Engineer: The target is the cyanobacterial repressor LexA: MILLTHKQQRLADWIADYMQEFGYSPLIEEMRIGLGYTSSAPVQSLLDILEREGVVVRVRKSARTIRFTEQWLRQQQSNQTAPLSLRLPIVGTIAAHSLVEVVSDNEIEWLDFPLFPGSKPSGIEKWFVLRVWGDSMIDALIDHNDLVILKPEPNADAVKNGAIVAARVGTQTTLKYFYRDDEHVTLKPANPNYSDTSVAETEVEIQGVFVGLIRGLLEN
The starting minibinder is: MSRVEIETDSGARLVAEVIEVNGLELVKFTLENLKTGSREEMIFMGDLDDQILAFKLPGDPSKTAFFRQYKDDDDGEVKPEAFVR

Predicted structure:
């Protein structure tokens, strides 16, 4: 699926309208004038992008050779009904010191979230969602009932200091800032009413790294 | 802090705000149906910079809003952009 920015789409639409009206492709100078640019450089840049993205083809240094690709034309016909949601499983609720997991597939709720219409992030099929209980991360803009999206990270060494993680220590799982110093990990709340937890690195299992959250607000 | 906003003719709105918290770059999205007043907020890590996010607009199922951060050719700075299709 080819996705264009507003400026790129505006040029593509202008070219389409021109060709529908006149029956041949526009000159670069006609595009410049029609779109209100003071020079041709922005038009050349946008046109290079349209060619790179597979929207148009042209013969360089030959006038009036722009054509839309079959891929683009097919997309324009079908794009009006394409689904744009991706669903991730809500697998539990996480509080300051506990995780309550959903125990049955029949009870799993699913989260619709923004689609990645280009390339999907690697491993997105393993991403999961937890519902937040309480306010231990409120200063990180994570609040009660937020649905936090987590990317599994099996290698704790890859977790950067200051990242927000769901981490297991013993039987407790918590959502915190992660800091590592030599052989120790500090799990720091984003709320001064809660205390840091400092443990040996070998005592911590990273369940996931924070990617984002979705928050529903009540209608007024 | 950078901010972009888009509104459709049907009264659906997306606002995207780039926010820094504890050294993390976050992008906060507010999606609103202006007719009903319903709101949804989303926050994502800003370092998803190779990704375009697509949002279903509340109350406007015929439109999709898109967000990305891109490097401007003119000044080399990373800038937010939103658009509707």
């Amino acid at each position: 699926m080819i996705l264009l920015t507003h400026k790129q789409q505006r040029l593509a639409d202008w070219i389409a309208d021109y060709m529908q009206e006149f029956g041949y492709s526009p000159l670069i100078e006609e595009m410049r004038i029609g779109l209100g640019y003071t020079s041709s450089a922005p038009v050349q840049s946008l046109l290079d992008i349209l060619e790179r993205e597979g929207v148009v083809v042209r013969v360089r240094k030959s006038a009036r050779t722009i054509r839309f690709t079959e891929q683009w034309l097919r997309q324009q016909q079908s794009n009006q009904t394409a689904p744009l949601s991706l669903r991730l499983p809500i697998v539990g609720t996480i509080a300051a010191h506990s995780l309550v997991e959903v125990v049955s597939d029949n009870e799993i709720e699913w989260l619709d979230f923004p689609l990645f219409p280009g390339s999907k992030p690697s491993g997105i099929e393993k991403w999961f969602v937890l519902r937040v209980w309480g306010d231990s991360m409120i200063d990180a803009l994570i609040d009660h009932n937020d649905l936090v999206i987590l990317k599994p990270e099996p290698n704790a060494d890859a977790v950067k200091n200051g990242a927000i993680v769901a981490a297991r220590v013993g039987t407790q799982t918590t959502l915190k800032y992660f800091y590592r110093d030599d052989e120790h990990v500090t799990l720091k709340p984003a709320n001064p009413n809660y205390s840091d937890t400092s443990v040996a690195e070998t005592e911590v299992e990273i369940q996931g790294v924070f990617v984002g959250l979705i928050r529903g607000l009540l209608e007024n | 802090m950078s901010r972009v906003e888009i509104e459709t003719d049907s009264g659906a709105r997306l606002v995207a705000e780039v926010i820094e918290v504890n050294g993390l770059e976050l992008v906060k999205f507010t999606l609103e149906n202006l007719k009903t007043g319903s709101r949804e907020e989303m926050i994502f890590m800003g370092d998803l910079d190779d990704q375009i996010l697509a949002f279903k607009l509340p109350g406007d199922p015929s439109k999709t809003a898109f967000f990305r951060q891109y490097k401007d050719d003119d000044d080399g700075e990373v800038k937010p952009e939103a658009f509707v299709r």
Where do they meet?

Analyst: Binder strand 4 pairs with the target strand running from Val211 to Arg215. Binder Met42, Ile43, Phe44 and Met45 cover the mostly hydrophobic surface around it, and binder Glu41 forms a salt bridge with target Arg215. All structures and binding effects here are computed, not measured.

Engineer: Do binder substitutions Asn22 to Phe and Ile43 to Phe make a better, worse or equivalent binder?

Analyst: A far worse one, by prediction. Loop residue Asn22 originally hydrogen-bonds to target Tyr179, while Ile43 rests against target Leu141 and Leu213. The rings may fit poorly, but the variant has no reliable placement to inspect.

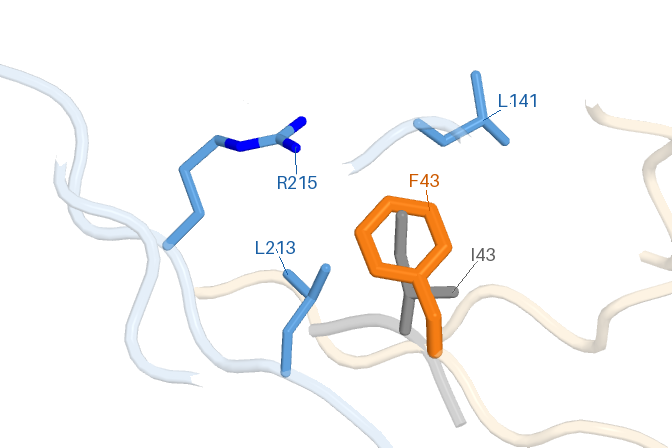
Ile43 to Phe overlaid on the earlier pose, with the old side chain gray, the new one orange, and target Leu141, Leu213 and Arg215 blue. Throughout, dashed lines are the polar contacts of just the one model drawn; the discussion ignores those that don't recur across predictions.

Engineer: Any benefit from Lys56 to Asn with Arg68 to Leu?

Analyst: None, it's a large predicted liability. Lys56, on strand 5, has no stable target partner, and Arg68, on strand 6, only grazes target Thr5. Those contacts don't explain why the variant fails to dock convincingly.

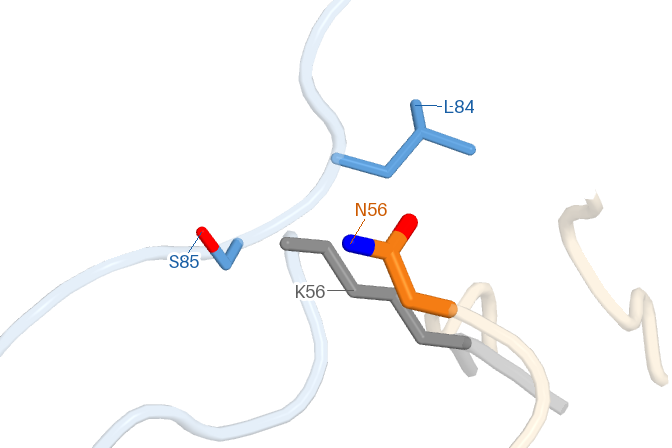
Lys56 to Asn overlaid on the earlier pose, near target Leu84 and Ser85.

Engineer: Will LexA be bound less tightly after Met42 to Phe, Phe44 to Trp and Ala54 to Ser?

Analyst: Yes, far less tightly in the prediction, with no dependable pose. Met42 originally lies against target Ile214, Phe44 sits among target Phe113, Pro114, Ile149 and Gly212, and Ala54 on strand 5 skims target Pro114. Larger rings may crowd the paired strands, though no substitution is isolated.

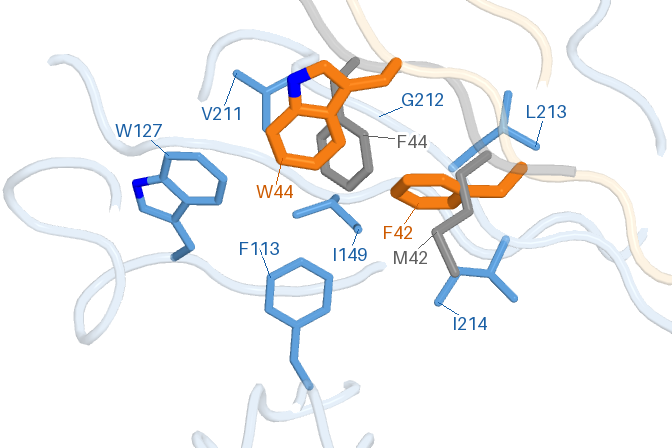
Phe44 to Trp and Met42 to Phe, with target Phe113, Ile149, Gly212 and Ile214.

Engineer: After Arg39 to Lys, Met42 to Ser and Asp73 to Glu, how well does it bind?

Analyst: Probably far less well, and its predicted placement is uncertain. Neither Arg39 on strand 4 nor Asp73 in a loop holds the target steadily. Polar serine may suit target Ile214 poorly, but the cause is unresolved.

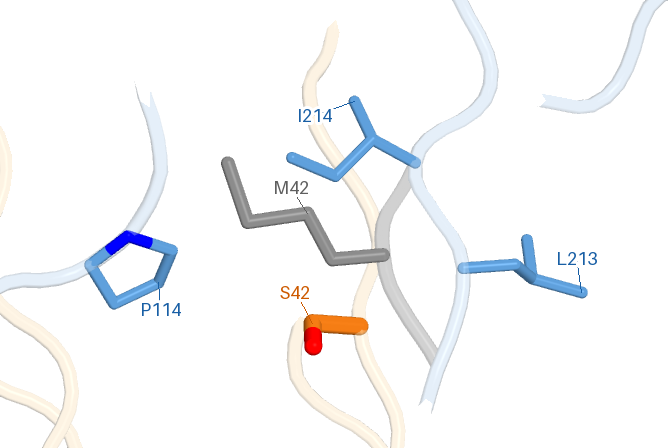
Met42 to Ser overlaid on the earlier pose, with target Pro114, Leu213 and Ile214.

Engineer: Your verdict on Gly37 to Pro: tighter, looser or the same?

Analyst: Far looser, as modelled, without a trustworthy pose. Gly37 has no lasting target contact to lose. It does sit in strand 4, which proline's restricted backbone and missing amide hydrogen could distort.

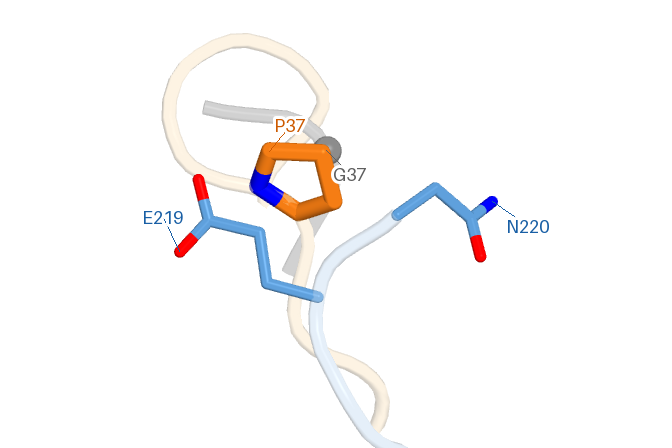
Gly37 to Pro overlaid on the earlier pose, near target Glu219 and Asn220.

Engineer: Evaluate Val21 to Asn, Ile43 to Asn and Gln51 to Trp.

Analyst: A far worse predicted binder, in a different pose. On strand 2, residue 21 trades target Ala140 and Leu141 for a hydrogen bond to the target's Met1 backbone. Residue 43 loses its packing and strand pairing, and residue 51, on strand 5, leaves target Pro121 to brush Arg215 and Gly216. Asparagines plausibly suit the hydrophobic patch badly.

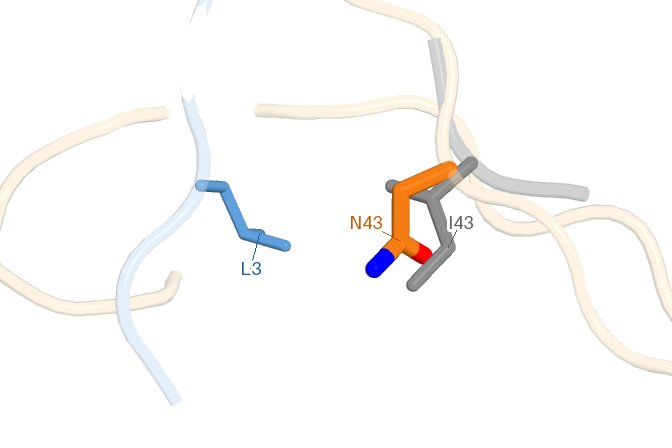
Ile43 to Asn near target Leu3, with the old binder overlaid on the new pose.

Engineer: Does binding gain from Thr36 to Ser with Ile52 to Asn?

Analyst: Yes, there's a predicted benefit, and this becomes the working design. Loop residue 36 still has no steady partner, and residue 52, on strand 5, makes only glancing contacts around target Phe116. The pose shifts, however: binder Leu31 reaches target Leu218, and binder Arg68 and Asp74 form salt bridges with target Asp13 and Lys7. These may outweigh lost packing on target Pro121 and Leu3.

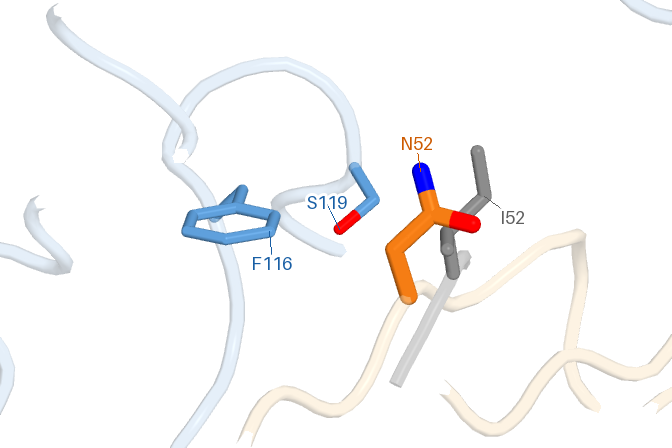
Ile52 to Asn near target Phe116 and Ser119, with the old binder overlaid on the new pose.

Engineer: Is the target held less tightly after Arg39 to Tyr and Phe44 to Tyr?

Analyst: Yes, predicted binding is far weaker, with no clear docking. In the working design, Arg39 skims target Arg215 through Leu218, while Phe44 presses on target Phe113 and Gly212. Burying a hydroxyl there could be costly, although either tyrosine might be responsible.

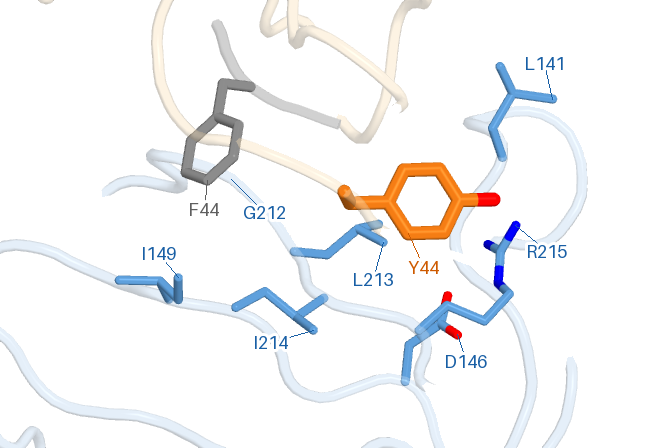
Phe44 to Tyr overlaid on the earlier pose, with target Ile149, Gly212 and Ile214.

Engineer: How well does it bind after Glu40 to Ile?

Analyst: Better than before, the prediction says, so Ile40 joins the working design. Both side chains lie on strand 4 against target Ile214 and Leu218, and a branched hydrocarbon likely suits those neighbours better than a carboxylate. Binder Asn33 and Ser38 also gain contact with target Glu219.

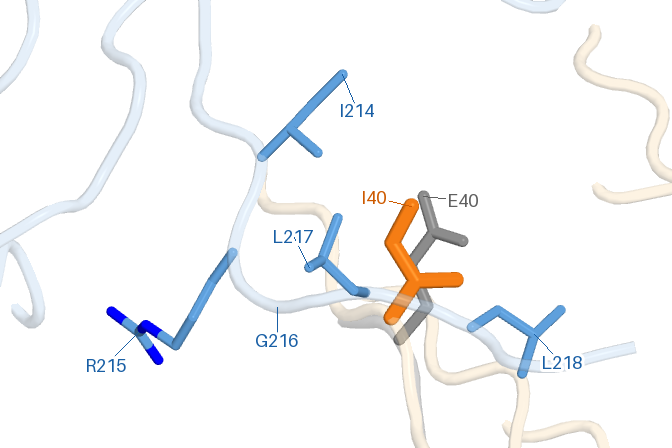
Glu40 to Ile, with target Ile214 through Leu218.

Engineer: Tighter, looser or the same with Asn22 to Phe and Ile43 to Phe again, plus Glu81 to Gln?

Analyst: Looser, by prediction. Phe22 meets target Asp139 and Tyr177 but lacks the hydrogen bond to Tyr179. Phe43 keeps the strand pairing and leans on target Arg215, which loses its salbridge partner, binder Glu41. Residue 81, on strand 7, stays unengaged, so the lost polar contacts are plausible causes.

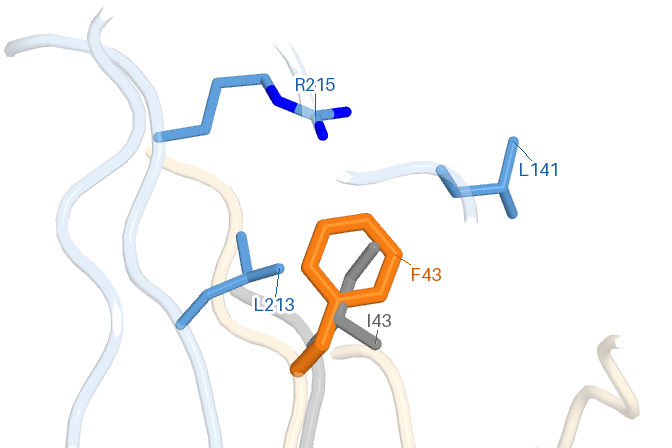
Ile43 to Phe, with target Leu141, Leu213 and Arg215.

Engineer: Any benefit from Ser36 to Thr?

Analyst: No predicted benefit and no harm, so the working design keeps serine. Either residue just brushes target Glu219, apparently leaving the extra methyl little to do.

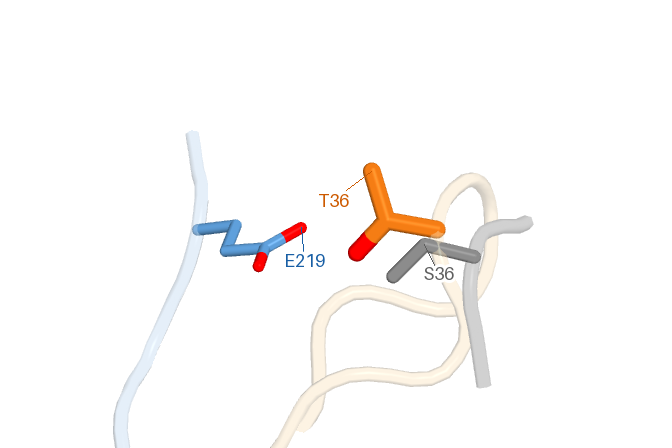
Ser36 to Thr beside target Glu219.

Engineer: Will Arg68 to His loosen binding?

Analyst: No, it's expected to be about equally tight. Arg68 gives up only a faint touch on target His6, and binder Asn52 loses its hydrogen bond to target Ser119 at no evident cost. The working design stands.

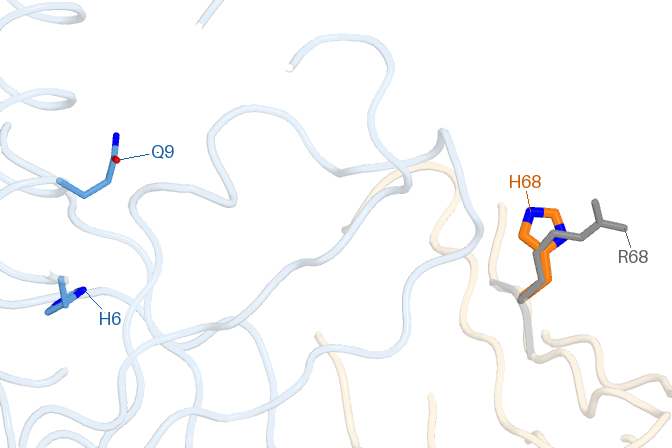
Arg68 to His, with target His6 and Gln9.

Engineer: How does it fare after Ser36 to Thr, Arg39 to Lys and Met42 to Ala?

Analyst: Predicted binding is about as before, and the step isn't kept. Thr36 hydrogen-bonds to the backbone of target Glu219, and Lys39 preserves the backbone pairing with target Leu217. Ala42 scarcely reaches target Ile214, so methionine's bulk is either dispensable here or compensated for.

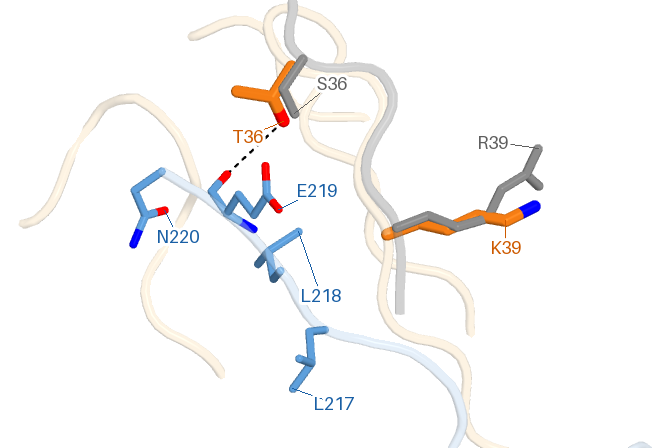
Arg39 to Lys and Ser36 to Thr, with target Leu217 through Asn220.

Engineer: What's the verdict on Leu48 to Glu, Leu53 to Ala and Arg68 to Asn?

Analyst: Looser, as computed. Loop residue 48 lets go of target Val211, and residue 53, on strand 5, no longer sits firmly against target Phe113 and Pro114. Asn68 reaches target Phe116, but binder Asn52 loses its backbone bond to that residue. Reduced hydrophobic cover is a likely cause.

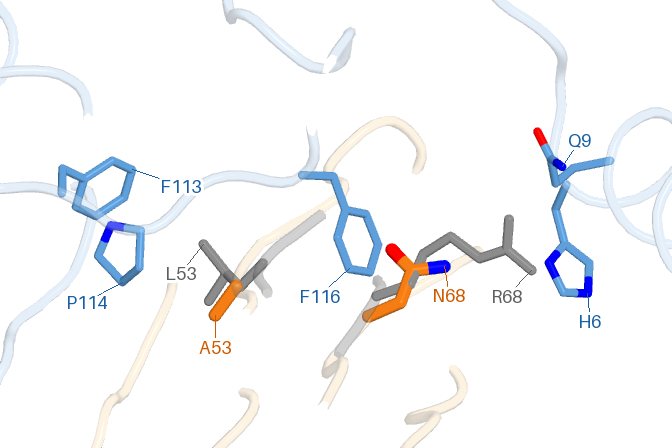
Leu53 to Ala and Arg68 to Asn, with target His6, Phe113, Pro114 and Phe116.

Engineer: Evaluate Ser36 to Thr, Gln51 to Leu and Asn52 to Ile: better, worse or equivalent?

Analyst: A better predicted binder, and all are kept. Leu51 settles against target Phe113 and Pro121, which glutamine only grazes. Ile52 retains the backbone bond to target Phe116 and adds packing on target Leu3. Binder Thr36 and Asp50 gain hydrogen bonds to the target backbone at Glu219 and Lys120, respectively. Since Thr36 alone is neutral, the hydrophobic pair probably helps, though their shares can't be separated.

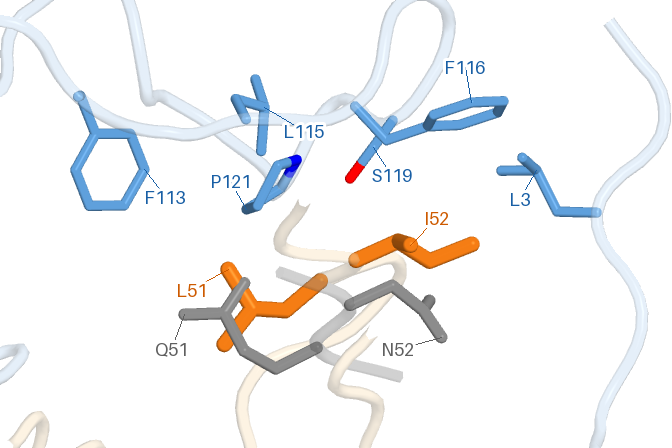
Asn52 to Ile and Gln51 to Leu, with target Leu3, Phe113, Phe116 and Pro121.

Engineer: Which design ranks best overall?

Analyst: That working design: MSRVEIETDSGARLVAEVIEVNGLELVKFTLENLKTGSRIEMIFMGDLDDLILAFKLPGDPSKTAFFRQYKDDDDGEVKPEAFVR
It is predicted to bind far better than the start, with a confident interface. With Thr36 and Ile52 restored, it differs only by Glu40 to Ile and Gln51 to Leu.

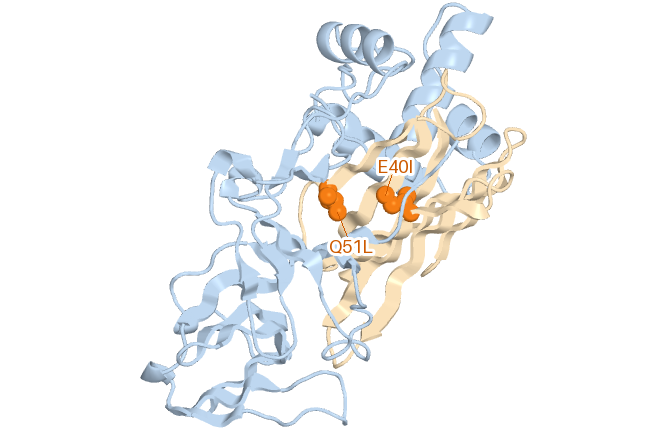
The final complex, target pale blue and binder pale orange, with Ile40 and Leu51 as orange spheres.

Engineer: So what does this target want from a binder?

Analyst: The predictions favor a strand paired along target Val211 to Leu217, carrying hydrophobic Ile40, Ile43, Phe44 and Met45, with Glu41 facing target Arg215. Only Ile40's benefit is isolated. They also favor nonpolar binder residues at 48, 51 and 53 against target Val211, Phe113, Pro114 and Pro121, and a hydrogen-bonding residue at 22 for target Tyr179.

Binder positions 36 and 52 allow some variety, as do Ala42 and His68 in the settings tried. The predictions argue against proline at 37 and, from combined substitutions only, against larger aromatics at 22 and 42 through 44, or polar replacements at 21, 42, 43 and 48.